User: The target is the DUF3906 domain-containing protein from Bacillales, and the binder is an antibody Fv, numbered sequentially along each chain.
Target sequence: MNLYRFEVTIGSEVAHVIVAAENDEAAFRQVDIEIETHFLKLPVVNDVVLYERKIIRKGAGFVISRNETII
Starting binder, heavy and light chains: VH: EVQLVESGGGLVKPGGSLKLSCAASGFTFSDYYMSWVRQSPEKRLEWVAEVNSKGNRIYYPDTLTGRFTISRDNAKNTLYLEMTSLRSEDTAMYYCASSVDNNDYWGQGTLVTVSA VL: DIVMTQSPSSLAVSVGEKVTMSCRSSQSRPQFPGWEPPLAWFQQKPGQSPKMLIYWVSTRASGVPDRFTGSGSGTDFTLTISSVQAEDLAVYYCKQGAIKPTFGGGTKLEIK

Co-folded model of the target and the binder:
């Protein structure tokens, strides 16, 4: 099981979409599903870009800094 | 086994048109994103087009300026690339590709030559 | 808009030698510490289509020998061949992204 972070451009806004999937192919399908189910109206999607992945293991976690600065 | 077979390449004059096909087998075609990638005579690789599994989201690089159209027929397991207003810089080997089971599969390619 | 730069453009080594080649991206993809970018390495032998060796920086594709190792983070990535074999004669490409990918210019590996 992995977490995948996509950036989805809808009009002038960028949404960050995190999906859980067993592999990359499932993640591509899941990001489409999440866009369709999250918004009250089906949005016009201009762009979908895969940025990063994290492998999830039992008892694992990760820290998200509130600055979110890449050093 | 996963197979991708491109066809429709050939020699064409500048300003001409071609439609490429990619026949897919060995996987559930309708579950996967499909793409076209080309390789120039100088061996540079360039992504050309991409379509999601349903065929309702399509992506092109800005540099191609609307001359290429990707489409898919999930009932026939076939990917297409329609190319118009062809230029000499479009001369390349054209591959169809997909990521299947954590692997990238590429066909053998179909050669497009644009020459006067 | 991400540019991938590979170096060297070519190199020649003897069988059994270690080879290292680099790939640099114009910007870092990961926003979260410890998350991997979608960085892959491909091998293209003469007369063949490209074949994926490494994906997600360091994960070997199925059937790829142990001598191929990917590493790196941020904007700097490396493919290492620990003991080059004659069949490793190829051009090696890095690629970022799985949707709307960008390729590096390639590194040509020759066997002396």
């Amino acid at each position: 099981m992995n977490l995948y972070r996509f950036e989805v451009t809808i009009g002038s806004e960028v949404a960050h979409v995190i999906v859980a999937a067993e592999n990359d192919e499932a993640a591509f399908r899941q990001v489409d599903i999440e866009i369709e189910t999250h918004f009250l109206k089906l949005p016009v999607v201009n762009d979908v870009v895969l940025y990063e992945r994290k492998i999830i293991r039992k008892g694992a976690g990760f820290v998200i800094s509130r600055n979110e600065t890449i050093i | 086994e996963v197979q991708l077979v491109e066809s429709g390449g050939g020699l064409v004059k500048p300003g001409g048109s071609l439609k490429l096909s990619c026949a897919a087998s060995g996987f559930t075609f309708s579950d996967y994103y499909m793409s076209w990638v080309r390789q120039s005579p100088e061996k540079r690789l360039e992504w050309v087009a991409e379509v999601n599994s349903k065929g309702n989201r399509i992506y092109y690089p800005d540099t191609l300026t609307g001359r290429f159209t990707i489409s898919r027929d999930n009932a026939k397991n076939t990917l297409y690339l329609e190319m118009t207003s062809l230029r000499s810089e479009d001369t390349a080997m054209y591959y169809c590709a997909s990521s299947v089971d954590n692997n990238d599969y590429w066909g053998q390619g179909t050669l497009v030559t644009v020459s006067a | 808009d991400i540019v991938m730069t590979q170096s060297p453009s070519s190199l020649a080594v003897s069988v059994g030698e270690k080879v290292t080649m680099s790939c640099r991206s114009s910007q870092s993809r990961p926003q979260f510490p410890g998350w991997e970018p979608p960085l892959a390495w491909f091998q293209q032998k003469p007369g063949q289509s490209p074949k994926m060796l490494i994906y997600w920086v360091s994960t070997r594709a199925s059937g790829v020998p142990d001598r191929f190792t990917g590493s790196g983070s941020g904007t700097d990535f490396t493919l290492t061949i620990s003991s080059v074999q004659a069949e490793d004669l190829a051009v090696y490409y890095c690629k970022q992204g799985a949707i709307k990918p960008t390729f590096g210019g390639g590194t040509k590996l020759e066997i002396k």
Structures and binding effects here are all computed; none has been measured in a laboratory.
Step 1 is light-chain R29W + E36L, both in CDR-L1. If they went into the binder, would the complex be more or less stable?

Expert: Less stable, by a wide predicted margin, so the starting design remains the parent. In the parent, light-chain R29 hydrogen-bonds to the backbone of target L50 and lies against Y51, while light-chain E36 forms a salt bridge with target R53 and pairs with it backbone to backbone. The variant has no reliably modelled arrangement. Both edits remove a charge, and losing the partner of R53 probably hurts, but this pair can't divide the blame.

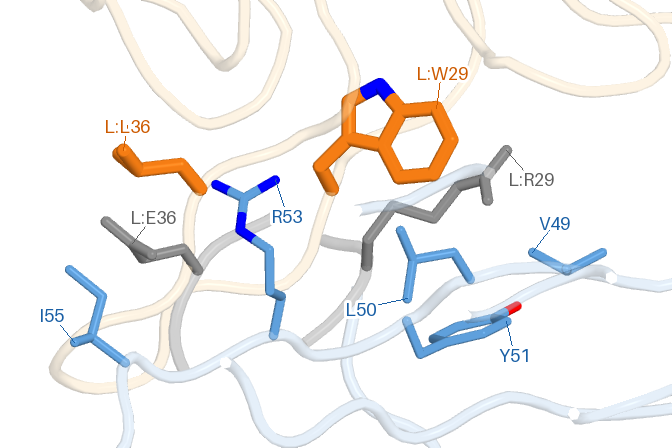
Light-chain R29W + E36L in close-up, with old side chains gray, new ones orange, and target residues V49, L50, Y51, R53 and I55 blue. These views use one predicted model apiece and draw its polar contacts as dashes; some don't hold up in repeat predictions, and the text doesn't count them.

User: Step 2 is heavy-chain Y33V, in CDR-H1. Relative to the parent, is it a tighter or a looser binder?

Expert: Neither; predicted affinity about matches the parent, which stays in place. Heavy-chain Y33 rests on target F28 and hydrogen-bonds to D32. V33 is smaller, can't make that hydrogen bond, and keeps no lasting contact with the target. Elsewhere, light-chain T59 gains a hydrogen bond to R53, while heavy-chain Y59 and light-chain I99 both lose their contact with V48. The contacts don't say why so much change costs so little.

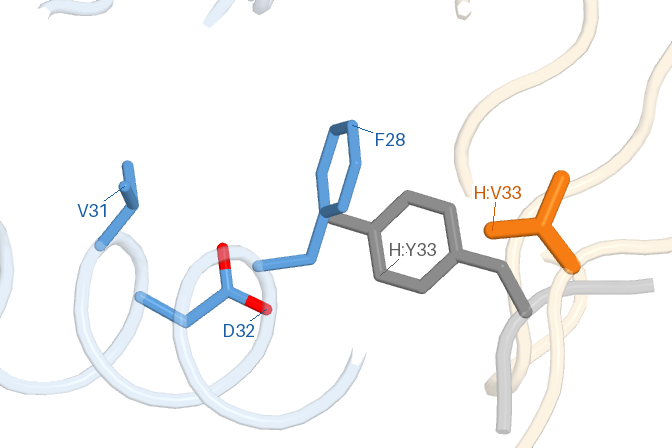
Heavy-chain Y33V, shown with target residues F28, V31 and D32.

User: Step 3 is light-chain E36Q on its own. Better binder, worse binder, or equivalent?

Expert: Worse binder, and by a large predicted margin; the parent doesn't change. Glutamine is close to glutamate in size and still polar, but it has no negative charge, so it can't form the salt bridge with target R53. The model no longer finds a dependable placement. Because this edit stands alone, it suggests that the charge itself matters at this position.

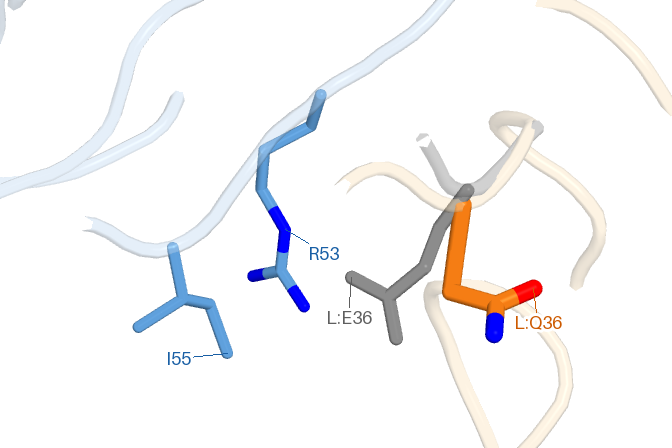
Light-chain E36Q laid onto the parent's pose, with target residues R53 and I55.

User: Step 4 joins heavy-chain V100Y, in CDR-H3, with light-chain A98I, in CDR-L3. How would you describe the impact on binding?

Expert: Positive, most likely: the pair is predicted to bind better, and it becomes the new parent. Heavy-chain V100 has only a glancing contact with target E25, whereas Y100 lies against both E25 and F28. Light-chain I98 stays on F28, as A98 did, with a larger nonpolar side chain. The likely gain is more surface around F28, though the two edits can't be credited separately. It isn't free: heavy-chain Y33 and N52 lose their hydrogen bonds to D32, and heavy-chain D101 ends up near D24, which is also negative.

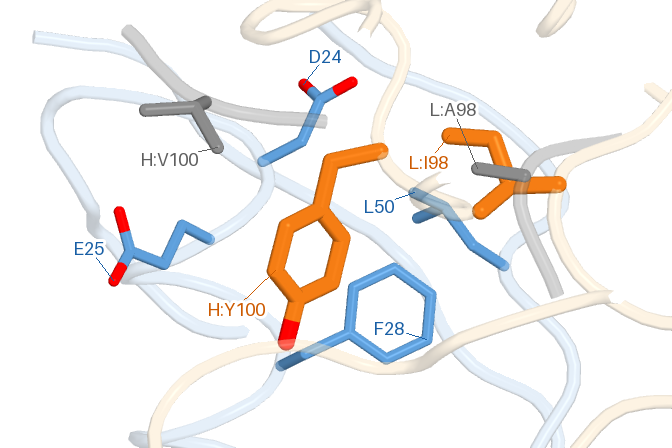
Heavy-chain V100Y + light-chain A98I, with target residues D24, E25, F28 and L50.

User: Step 5 is heavy-chain Y33H + R57L, in CDR-H1 and CDR-H2. What happens to binding if we go with both?

Expert: It improves, according to the prediction, and both edits carry forward in the new parent. H33 keeps the contact with target F28. Heavy-chain R57 gives up its salt bridge with D32, but L57 sits against V45, N46 and V48, and heavy-chain K54 now makes a salt bridge with D32. One reading is that a nonpolar side chain suits the V45 and V48 surface while K54 takes over the charge pairing. The pair doesn't show which edit helps more.

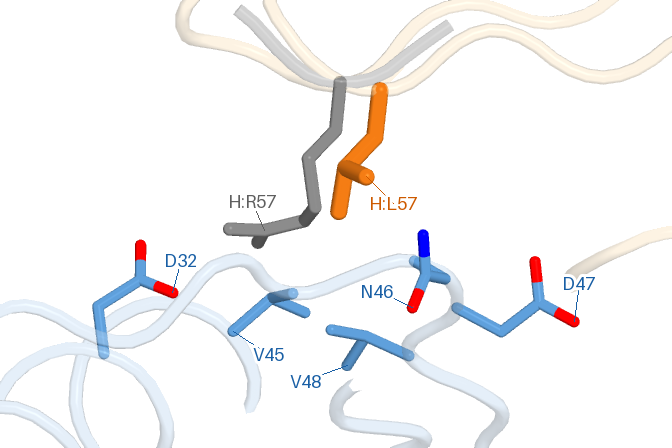
Heavy-chain R57L, with target residues D32, V45, N46, D47 and V48.

User: Step 6 is light-chain F32Y + E36Q. Would the complex be more or less stable?

Expert: Less stable, and far so by prediction; the parent is kept. Light-chain F32 lies against target R5, I18 and I64, and its backbone hydrogen-bonds to E52. E36 still holds R53 through its salt bridge and backbone pairing. No trustworthy pose emerges for the variant. E36Q was already very damaging alone in step 3, so it may account for this result, which leaves the effect of the added hydroxyl in F32Y unknown.

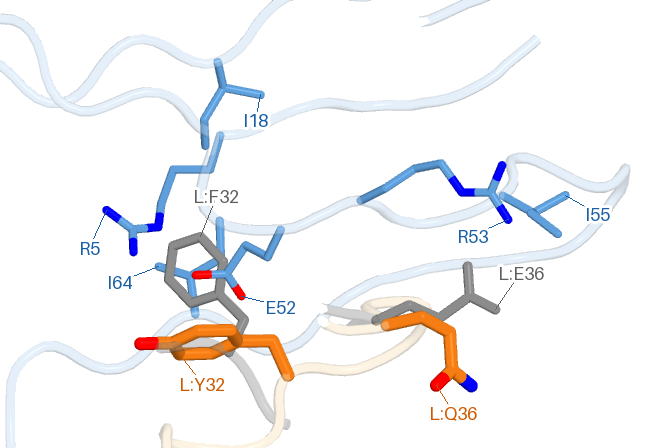
Light-chain F32Y + E36Q laid onto the parent's pose, with target residues R5, I18, E52, R53, I55 and I64.

User: Step 7 is heavy-chain Y59W, in CDR-H2. Tighter or looser than the parent?

Expert: Neither; the two are predicted to bind about equally, and the parent stands. Y59 rests against target D47, and its side chain hydrogen-bonds to the backbone of V48. W59 instead hydrogen-bonds to D47. Both are large aromatic residues that can hydrogen-bond, so one polar contact plausibly makes up for the other.

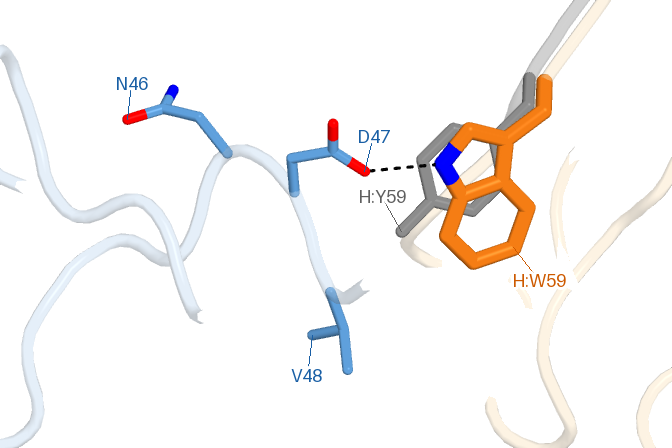
Heavy-chain Y59W, with target residues N46, D47 and V48.

User: Step 8 pairs heavy-chain Y100F with light-chain E36R. Better, worse, or equivalent?

Expert: Worse binder, with a large predicted loss, so the parent is unchanged. Y100 lies along target D24, E25 and F28; phenylalanine would keep the ring but lose the hydroxyl. E36R swaps a negative charge for a positive one opposite R53, where repulsion is the likely problem. The model offers no firm pose, and Y100F's own share can't be told.

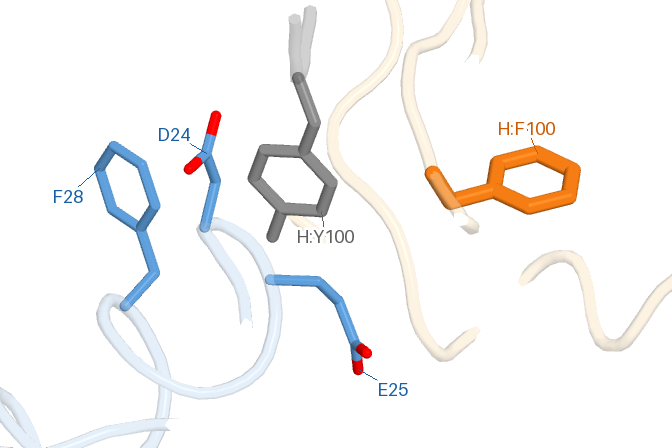
Heavy-chain Y100F laid onto the parent's pose, with target residues D24, E25 and F28.

User: Step 9 is heavy-chain Y100L + light-chain W35L. How would you describe the impact?

Expert: Negative, most likely, and strongly so; the parent remains. Light-chain W35 covers a broad patch of the target: L3, Y4, I18, E52, R53, K54 and F62. Leucine is much smaller and has no ring, so it probably can't cover the same area. Y100L also removes an aromatic ring near F28. With both changed and no settled pose, the loss can't be assigned to either.

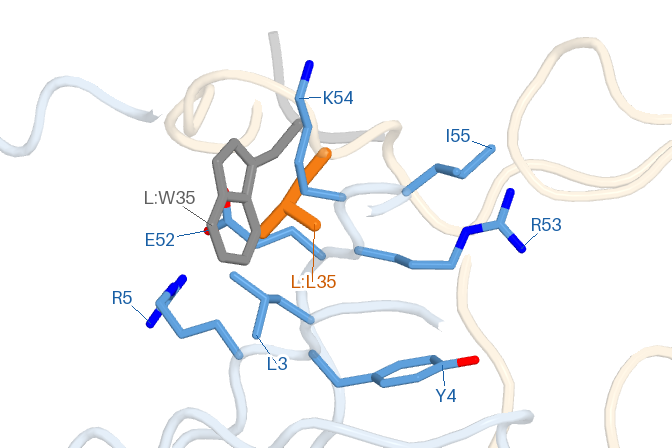
Light-chain W35L laid onto the parent's pose, with target residues L3, Y4, R5, E52, R53, K54 and I55.

User: Step 10 is light-chain W56L, in CDR-L2. What happens to binding?

Expert: Binding gets much weaker in the prediction, and the parent holds. W56 touches target Y4, D24, L50, E52 and R53, and also hydrogen-bonds to D24. Leucine is smaller and can't make that hydrogen bond, which probably explains much of the loss. This is a single edit, so the effect belongs to position 56.

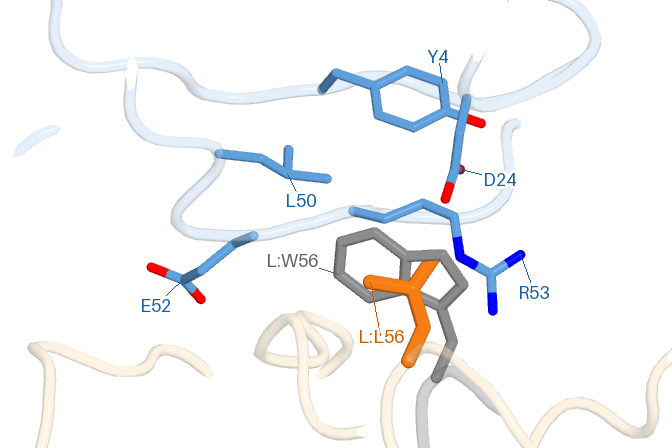
Light-chain W56L, with target residues Y4, D24, L50, E52 and R53.

User: Step 11 is light-chain E36Y. More or less stable?

Expert: Less stable, again by a wide predicted margin; the parent stays. Y36 keeps the backbone pairing with target R53 but not the salt bridge. The binder also moves on the target: heavy-chain Y100 leaves F28, light-chain P30 leaves E52, and light-chain Q31 leaves R5. The backbone pairing alone seems not to be enough without the negative charge.

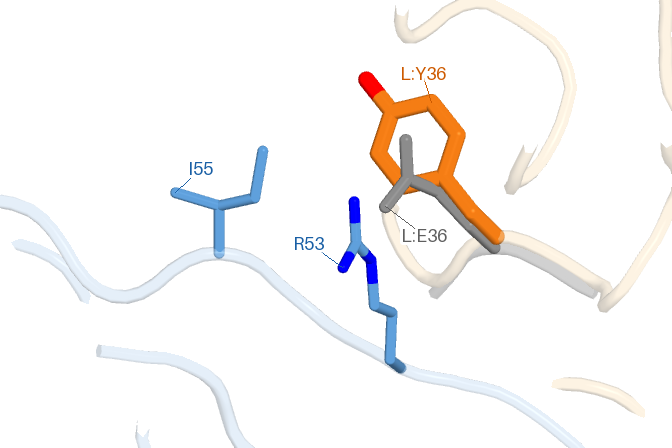
Light-chain E36Y, with target residues R53 and I55.

User: Step 12 is heavy-chain H33Q. Tighter or looser?

Expert: Looser, by a large predicted margin, so H33 stays in the parent. H33 rests on target F28, while Q33 has no lasting contact. Glutamine lacks an aromatic ring to set against F28, but that can't be the whole story: V33 also lost its contact in step 2, in an earlier parent, at almost no cost. The contacts leave that difference unexplained.

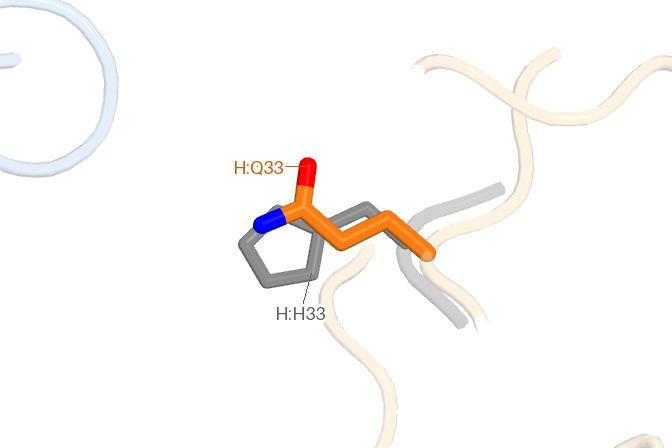
Heavy-chain H33Q, with the old binder laid onto the new pose and no target residue close enough to be drawn.

User: Step 13 is light-chain Q31L + W35F. Better, worse, or equivalent?

Expert: Worse binder, by prediction, though the drop is smaller than the largest ones so far; the parent is kept. Q31 touches target R5, and its backbone hydrogen-bonds to E52; L31 touches only E52. F35 still reaches L3, E52, R53, K54 and F62 but loses Y4 and I18. Phenylalanine's smaller ring probably covers less surface, but the two edits can't be separated.

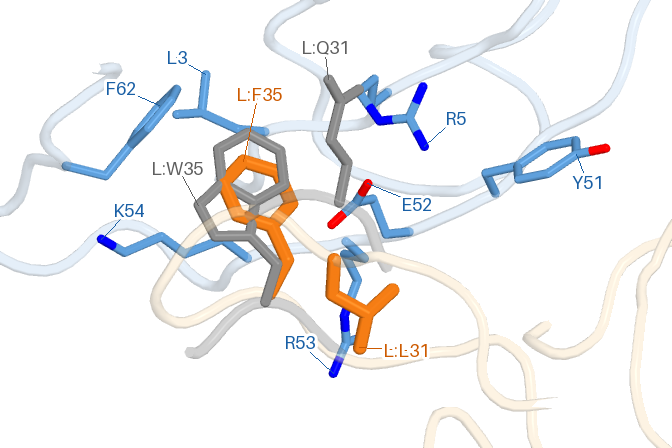
Light-chain Q31L + W35F, with target residues L3, R5, Y51, E52, R53, K54 and F62.

User: Step 14 is heavy-chain Y100P. How would you describe its impact?

Expert: Positive, most likely; predicted binding improves, and P100 enters the new parent. The smaller, nonpolar proline keeps contact with target E25 and F28 and gives up D24. On the light chain, R29 gains a salt bridge with E7 and a hydrogen bond to Y51, and P38 now touches Y51. Those new contacts may contribute, but they don't show how an edit in CDR-H3 brings them about.

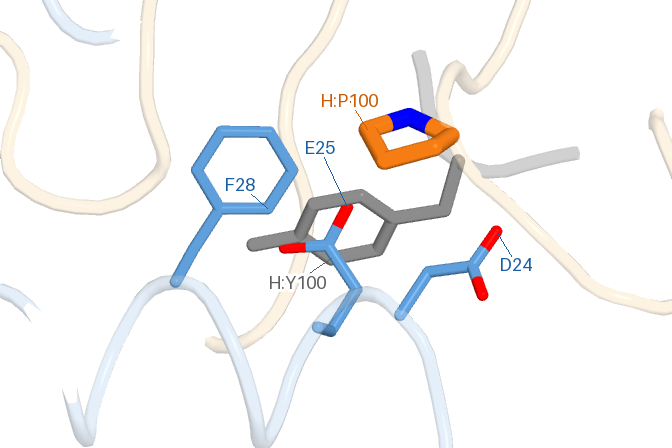
Heavy-chain Y100P, with target residues D24, E25 and F28.

User: Step 15 is light-chain F32L. What happens to binding?

Expert: Nothing much; it's predicted to be roughly unchanged, and the parent keeps F32. L32 loses contact with target I18 and I64 but still touches R5, adds E52, and keeps its backbone hydrogen bond to E52. Light-chain W35 picks up R5 and I18. Leucine is also nonpolar, which probably makes it an acceptable substitute.

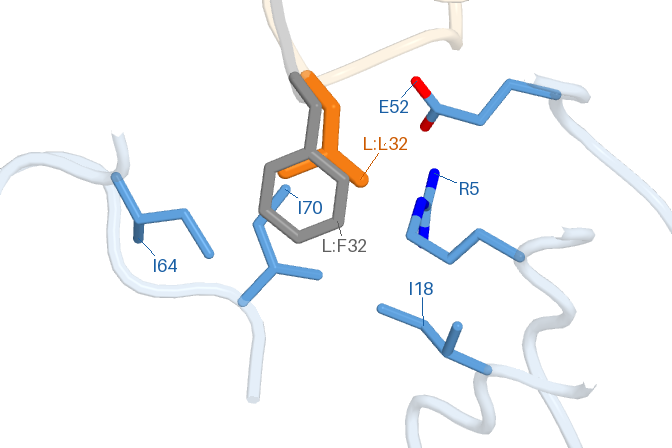
Light-chain F32L, with target residues R5, I18, E52, I64 and I70.

User: Step 16 is heavy-chain N102H + light-chain R29F. More or less stable?

Expert: Less stable, far so in the prediction, and the parent is retained. Light-chain R29 has a salt bridge with target E7, a hydrogen bond to Y51, and a backbone hydrogen bond to R5. Phenylalanine has no charge to pair with E7, a likely part of the loss. Heavy-chain N102 only skims N23 and D24. The variant has no well-defined pose, so the two edits can't be told apart.

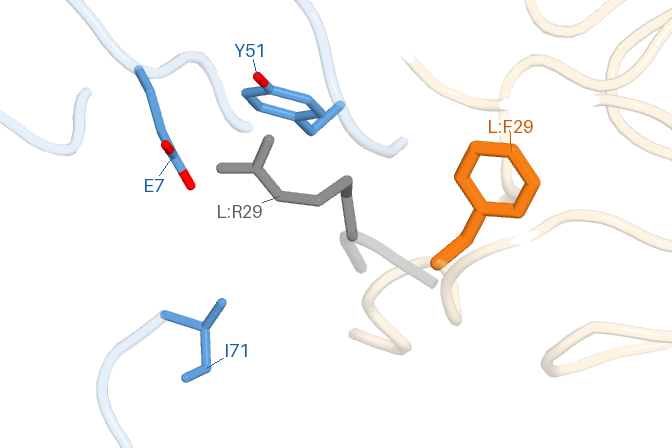
Light-chain R29F laid onto the parent's pose, with target residues E7, Y51 and I71.

User: Which design is the overall best?

Expert: The parent set at step 14. It differs from the start by heavy-chain Y33H, R57L and V100P, plus light-chain A98I. It's predicted to bind far better than the start, with moderate confidence in its modelled interface.
Final binder, heavy and light chains: VH: EVQLVESGGGLVKPGGSLKLSCAASGFTFSDYHMSWVRQSPEKRLEWVAEVNSKGNLIYYPDTLTGRFTISRDNAKNTLYLEMTSLRSEDTAMYYCASSPDNNDYWGQGTLVTVSA VL: DIVMTQSPSSLAVSVGEKVTMSCRSSQSRPQFPGWEPPLAWFQQKPGQSPKMLIYWVSTRASGVPDRFTGSGSGTDFTLTISSVQAEDLAVYYCKQGIIKPTFGGGTKLEIK

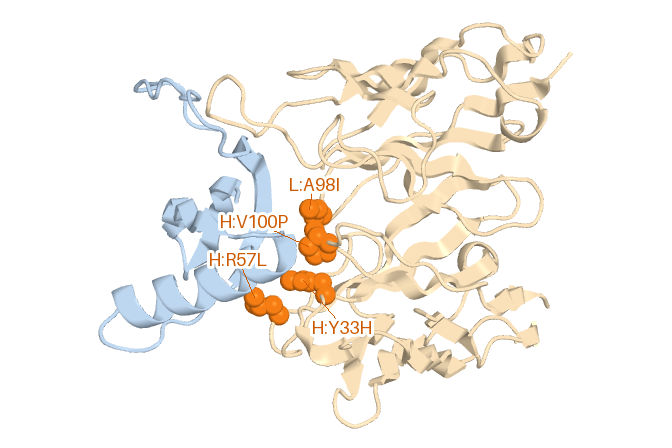
The whole final complex, with the target pale blue, the binder pale orange, and the side chains that differ from the start as orange spheres.

User: So what does this target want from a binder?

Expert: The predictions favor a light chain that grips the target strand around L50 to K54. Position 36 should be acidic, to pair with target R53: Q and Y each fail alone, and L and R fail in pairs. Position 56 wants tryptophan rather than leucine. Keeping W35 looks wise, though its replacements were only tried alongside other edits, and the same doubt applies to R29. Position 32 accepts F or L; tyrosine there was never tested alone.

On the heavy chain, the predictions favor compact, nonpolar P100 beside F28, with light-chain I98 on the same residue. L57 suits the V45 and V48 surface while K54 pairs with D32, though L57 and I98 each arrived with a partner edit. Position 59 takes Y or W. At position 33, histidine is the safe choice and glutamine is best avoided.

Above all, avoid removing the negative charge opposite R53 or trimming W56.